Tuning a minibinder against a DUF1858 protein

The surface this binder covers is a patch of helices and loops on a DUF1858 domain-containing protein from Lactobacillales. Proline, methionine, valine and isoleucine side chains give it a nonpolar character, while glutamines, threonines and lysines offer polar partners. The binder is a 76-residue helical protein that meets the patch mainly with its first and third helices.

Target sequence: MNTIYLEDSVYTTITEHPEVKDLLVEIGFKPLNQPQMVHTVGRITNLIKGSKIAKVPLETIVETLEMNGYIVKESRD

Starting binder: DSPLLSALWQYLNAMADLLQEHKETGDKATTRAKATAIFNKYLALVEAEAPKSDDEEDIRWVLRIVKEIYKTVMQV

Here is the predicted structure of the unmutated complex.
Amino acid sequence: MNTIYLEDSVYTTITEHPEVKDLLVEIGFKPLNQPQMVHTVGRITNLIKGSKIAKVPLETIVETLEMNGYIVKESRD
Amino acid sequence: DSPLLSALWQYLNAMADLLQEHKETGDKATTRAKATAIFNKYLALVEAEAPKSDDEEDIRWVLRIVKEIYKTVMQV
Repeated sequence: MNTIYLEDSVYTTITEHPEVKDLLVEIGFKPLNQPQMVHTVGRITNLIKGSKIAKVPLETIVETLEMNGYIVKESRD
Repeated sequence: DSPLLSALWQYLNAMADLLQEHKETGDKATTRAKATAIFNKYLALVEAEAPKSDDEEDIRWVLRIVKEIYKTVMQV
């Protein structure tokens, strides 16, 4: 069972958990289908900021991840 | 509620769509020309909104995203 940290970059999250990309696309993060977006914007944003930009409630992101077996924390500390 | 964040979302989707179009056409010159037009439009929006914003860090962060994606799309 893997832990996802909301304050980690989207790039780190997807690199550590490649299957999460498709989950994020499904709930509204469609630009992540383009690898260039993961490698650029993904390096300088996180899921909290992504929630604001794409207007996907943070609760929706957390619930989706938890339903797929992840433990969700805010930061690595 | 931010017009800047809403425009950023539109910019991100426009650039992602352009990258998808490029996969189909392979036309680097057209892709780069379209990317420049999108970039200039959004940069003008950010410059218009910057004097109105109390949050300089959000503007700096948005500008960083806008510029990095533009650089990436120009490398097709």

All structures here are computed, so every effect on binding is a prediction rather than a measurement. Each variant makes one replacement in the reference, the best design so far, and the replacement is carried forward only if it improves on that design.

In the computational screen, L19S is predicted to weaken binding. On the binder's first helix, L19 rests against target Q34 and Q36. Serine still touches Q34 and forms a hydrogen bond with Q36, but that bond apparently does not make up for the leucine's larger packing surface.

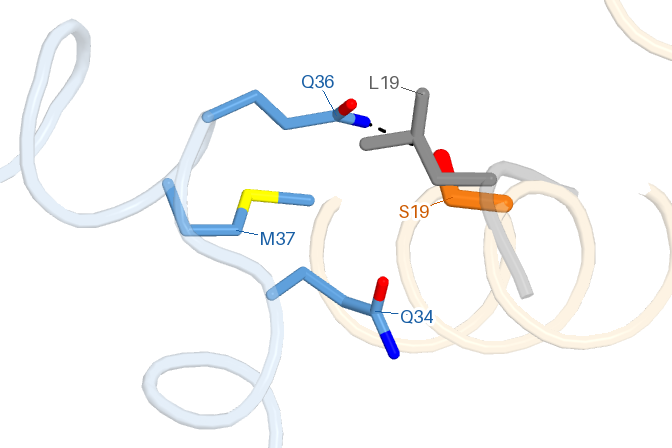
L19S beside target Q34, Q36 and M37, with the old side chain in gray, the new one in orange and target residues in blue. The close-ups each come from a single predicted structure, whose polar contacts are dashed; only those that persist from model to model count as bonds in the text.

The modeled effect of M15F on binding, judged against the reference, is a reduction. Methionine and phenylalanine both only graze target M37 from this first-helix position, so the contacts do not explain the loss.

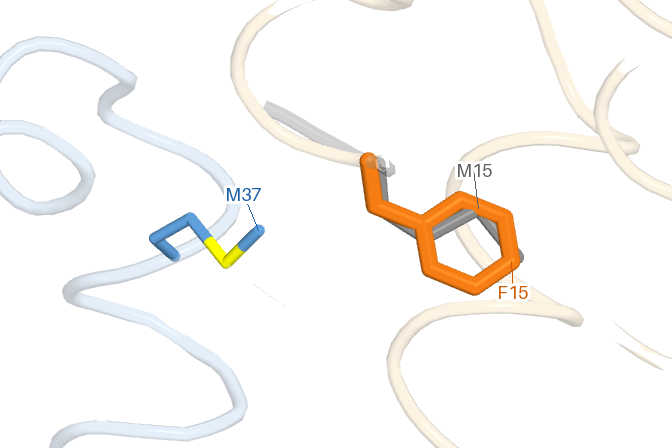
M15F with target M37.

With N13F installed, the design is expected to be a far poorer binder. N13, on the first helix, lies against target P31. Phenylalanine keeps that contact and reaches target K30, while binder W9 picks up target F29. The added contacts bring no net benefit, perhaps because a rigid ring is hard to accommodate against this part of the target.

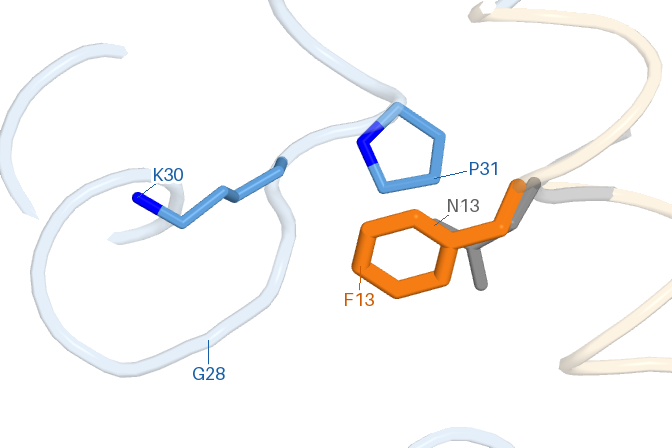
N13F near target G28, K30 and P31.

K23Y is predicted to leave binding about the same. The lysine, late in the first helix, donates a hydrogen bond to target Q34, whereas tyrosine finds no lasting partner. The bond seems dispensable, possibly because water competes well for such polar groups.

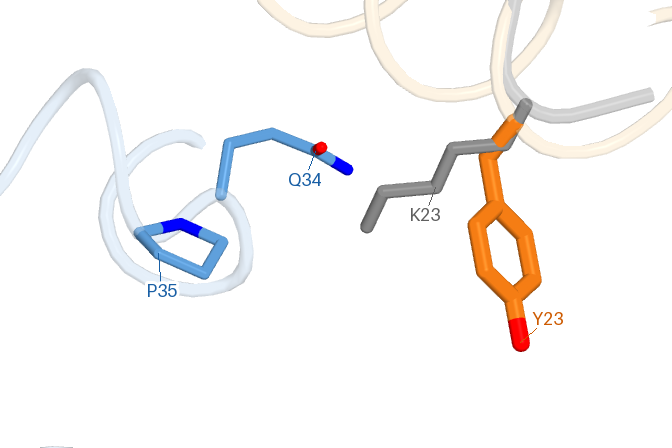
K23Y alongside target Q34 and P35.

Judged against the reference, A16V reduces computed binding. The first-helix alanine sits against target P31 and M37, and valine adds Q34. Binder L12 gains contact with target P31 and M37, and binder D1 forms a salt bridge with target K55, but binder L19 loses Q34. Valine branches close to the backbone, which may strain the helix or disturb how its neighbors settle.

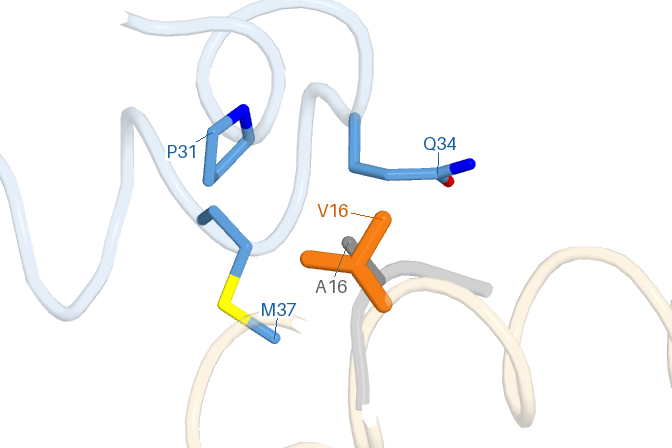
A16V among target P31, Q34 and M37.

With R64Q in place, the design is expected to bind about equally well. On the third helix, arginine and glutamine both lean on target I44. The carbon stem of either side chain probably suffices, with no evident need for a positive charge.

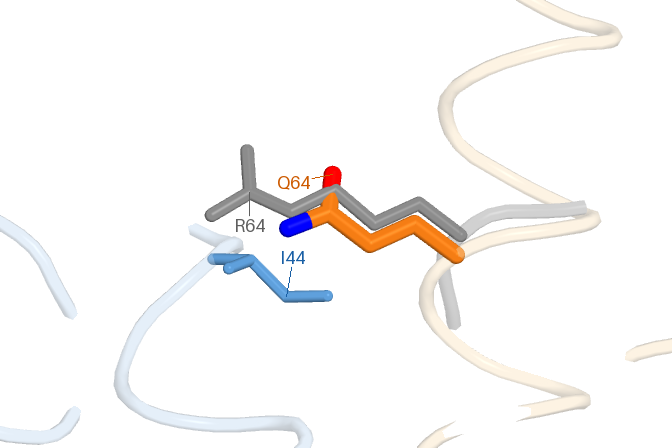
R64Q next to target I44.

The screen predicts that W61L strengthens binding. The third-helix tryptophan hydrogen bonds to the backbone of target I44 and lies against T45, K49 and I53. Leucine only brushes I44 and K49, while binder D58 gains a salt bridge with target K52. One reading is that the bulky tryptophan fits awkwardly despite its contacts. W61L is carried forward in the new reference.

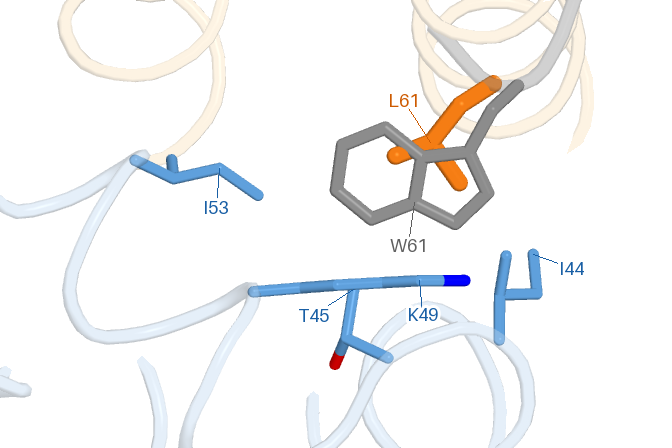
W61L with target I44, T45, K49 and I53.

The predicted effect of W9L is a large reduction in binding. From the first helix, W9 spans target P31, I53 and A54, and leucine retains only A54. Binder L12, D55 and L61 gain contacts elsewhere without rescuing the variant. The broad tryptophan ring appears to bridge nonpolar groups that leucine cannot reach at once.

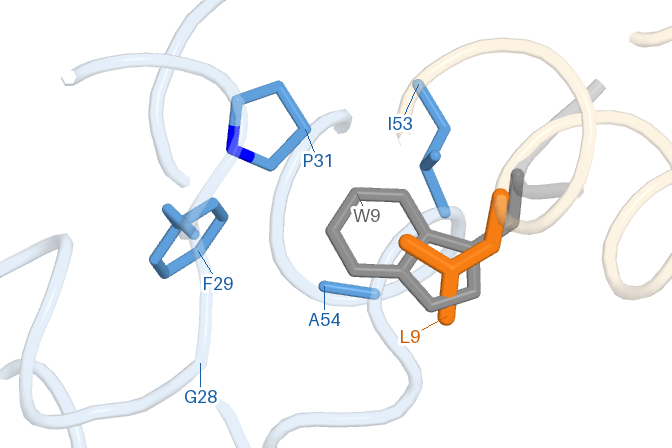
W9L near target F29, P31, I53 and A54.

Carrying L5V, the design is modeled as a weaker binder. L5, early in the first helix, rests on target K52, while the shorter valine makes no consistent contact. Lysine has a long carbon stem below its charged tip, and leucine's extra reach may let it use that surface.

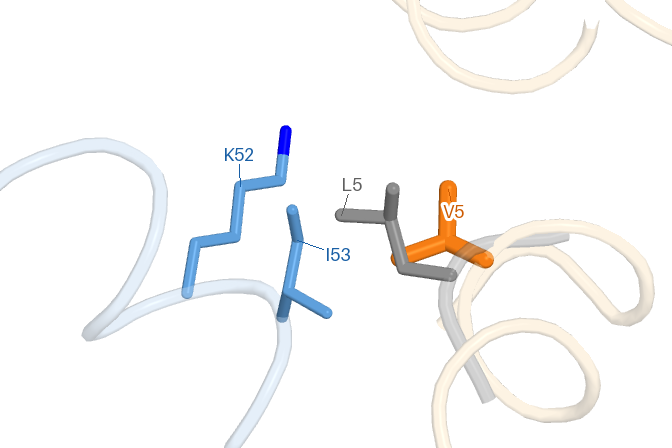
L5V beside target K52 and I53.

In the screen, I69L is predicted to strengthen binding. Both side chains meet target M37 and V41 from the third helix. Nearby, binder T72 trades packing against target T40 for a hydrogen bond to it, and binder D55 gains a salt bridge with target K52. Leucine has the same volume with different branching, which may seat the helix more comfortably. I69L joins W61L in the reference.

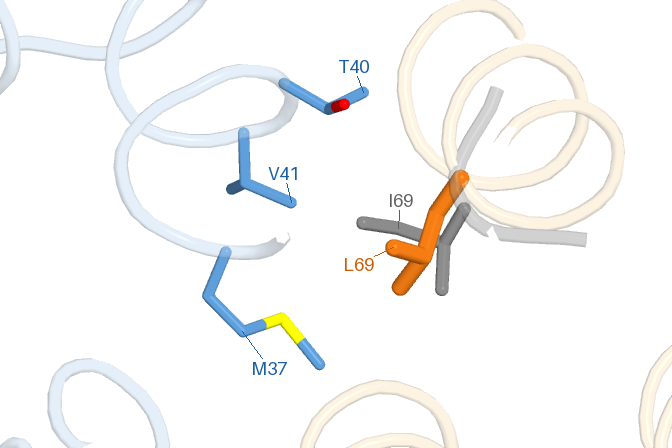
I69L with target M37, T40 and V41.

Compared with the reference, I65Y brings a large drop in predicted binding. I65, on the third helix, nestles against target V41 and I44. Tyrosine keeps both, extends to T45 and I53, and hydrogen bonds to T45. However, binder L12 loses target V41 and binder E68 loses target I44, suggesting that the larger ring wedges the surrounding surfaces apart.

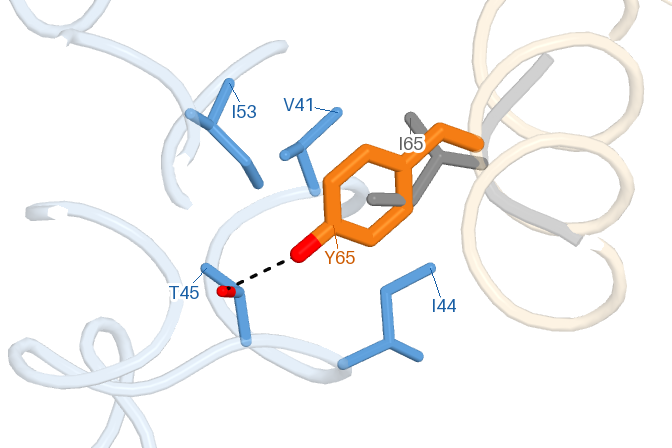
I65Y among target V41, I44, T45 and I53.

With L61D installed, the design is expected to be a roughly equivalent binder. In the current reference, leucine lies against target K49. Aspartate forms a salt bridge with that lysine and also touches target I44. Charge pairing seems able to stand in for nonpolar contact here, but with no gain, L61 stays.

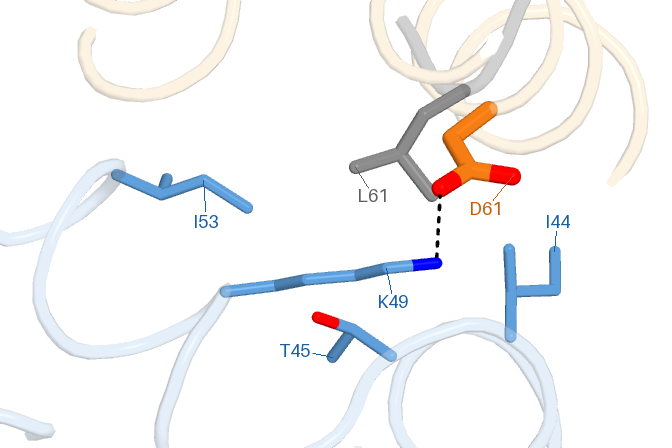
L61D near target I44, T45, K49 and I53.

S6D is predicted to leave binding essentially unchanged. The first-helix serine hydrogen bonds to target K55, and aspartate turns that link into a salt bridge. The cost of drawing charged groups away from water may offset their attraction.

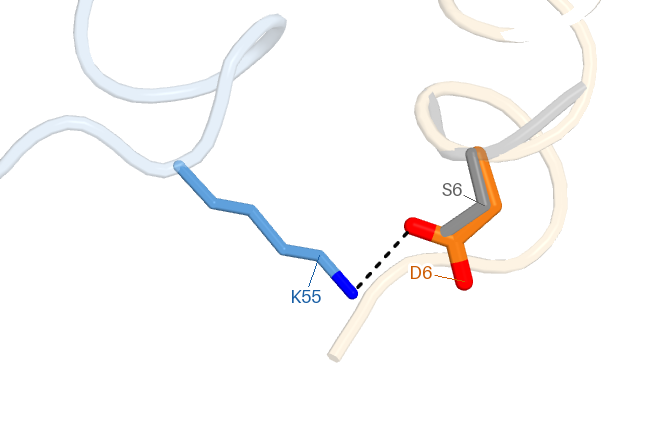
S6D alongside target K55.

The computed effect of L61F on binding is neutral. Phenylalanine keeps leucine's contact with target K49 and spreads onto I44, T45 and I53, while binder D55 and D58 lose their salt bridges to target K52. The gains and losses may cancel. Since this ring is tolerated, tryptophan's disadvantage probably lies in its particular size or geometry.

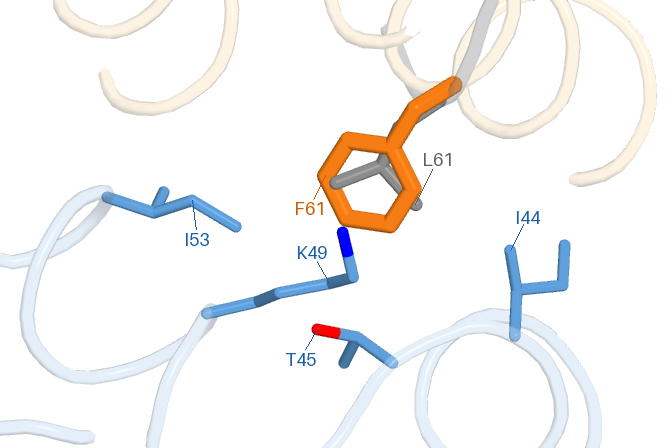
L61F with target I44, T45, K49 and I53.

With T30A in place, the design is expected to bind about as well as the reference. This position is on the second helix, where neither threonine nor alanine holds a contact with the target, consistent with the lack of effect.

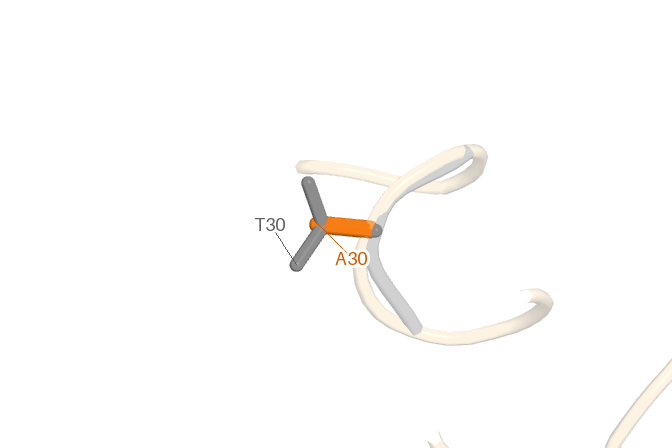
T30A, with no target residue close enough to be drawn.

The screen predicts that A16H leaves binding about the same. Alanine touches target P31 in the current reference. Histidine adds K30 and Q34, hydrogen bonding to the latter, and binder D17 forms a salt bridge with target K30. These polar contacts may just repay the cost of fitting a ring. Histidine is larger than valine, so valine's penalty more likely reflects branching than size.

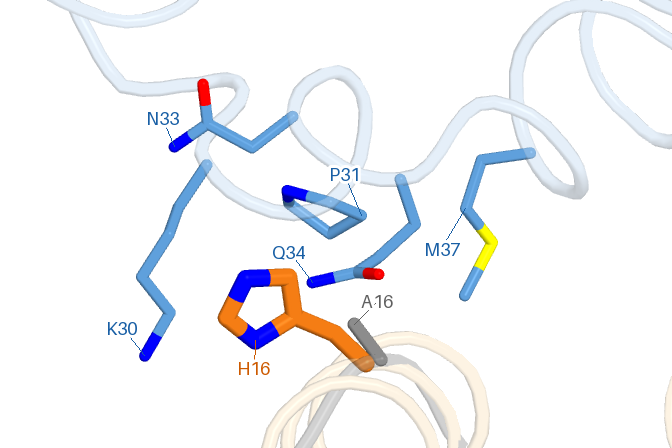
A16H among target K30, P31, N33, Q34 and M37.

The best design overall carries W61L and I69L. It is predicted to bind far better than the starting design, and its interface is modeled with confidence.

Final binder: DSPLLSALWQYLNAMADLLQEHKETGDKATTRAKATAIFNKYLALVEAEAPKSDDEEDIRLVLRIVKELYKTVMQV

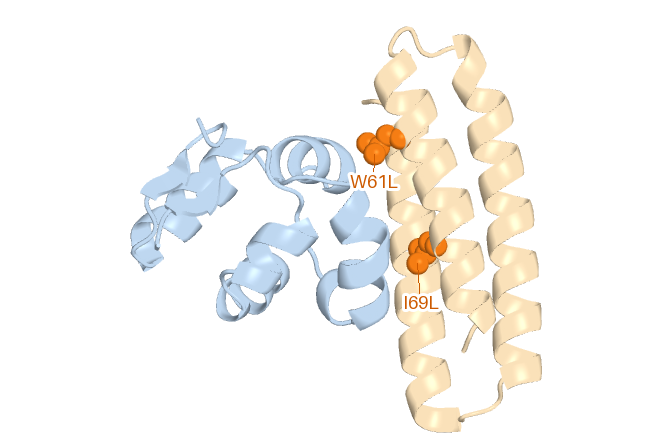
The final complex, with the target in pale blue, the binder in pale orange and the side chains changed by W61L and I69L as orange spheres.

For this target, the predictions favor a closely fitted nonpolar center. On the binder's first helix, that means a broad aromatic at position 9 across target P31, I53 and A54, supported by leucines at 5 and 19 that reach target K52 and the Q34 and Q36 pair, respectively. On the third helix, they favor a compact aliphatic side chain such as isoleucine at 65 against target V41 and I44, and leucine over isoleucine at 69 against target M37 and V41. Binder position 61, beside target K49, accepts leucine, aspartate or phenylalanine, with tryptophan the poorer choice.

The polar contacts look more forgiving. Binder S6, D55, E57 and D58 pair with the target's lysines in the final model, but the replacements at binder positions 6, 23 and 64 make little predicted difference. The predictions argue against shrinking binder residues 5, 9 or 19, placing valine at 16, or introducing large aromatics at 13, 15 or 65. The heaviest penalties come from losing the ring at 9 and from adding one at 13 or 65, even though those added rings touch more of the target.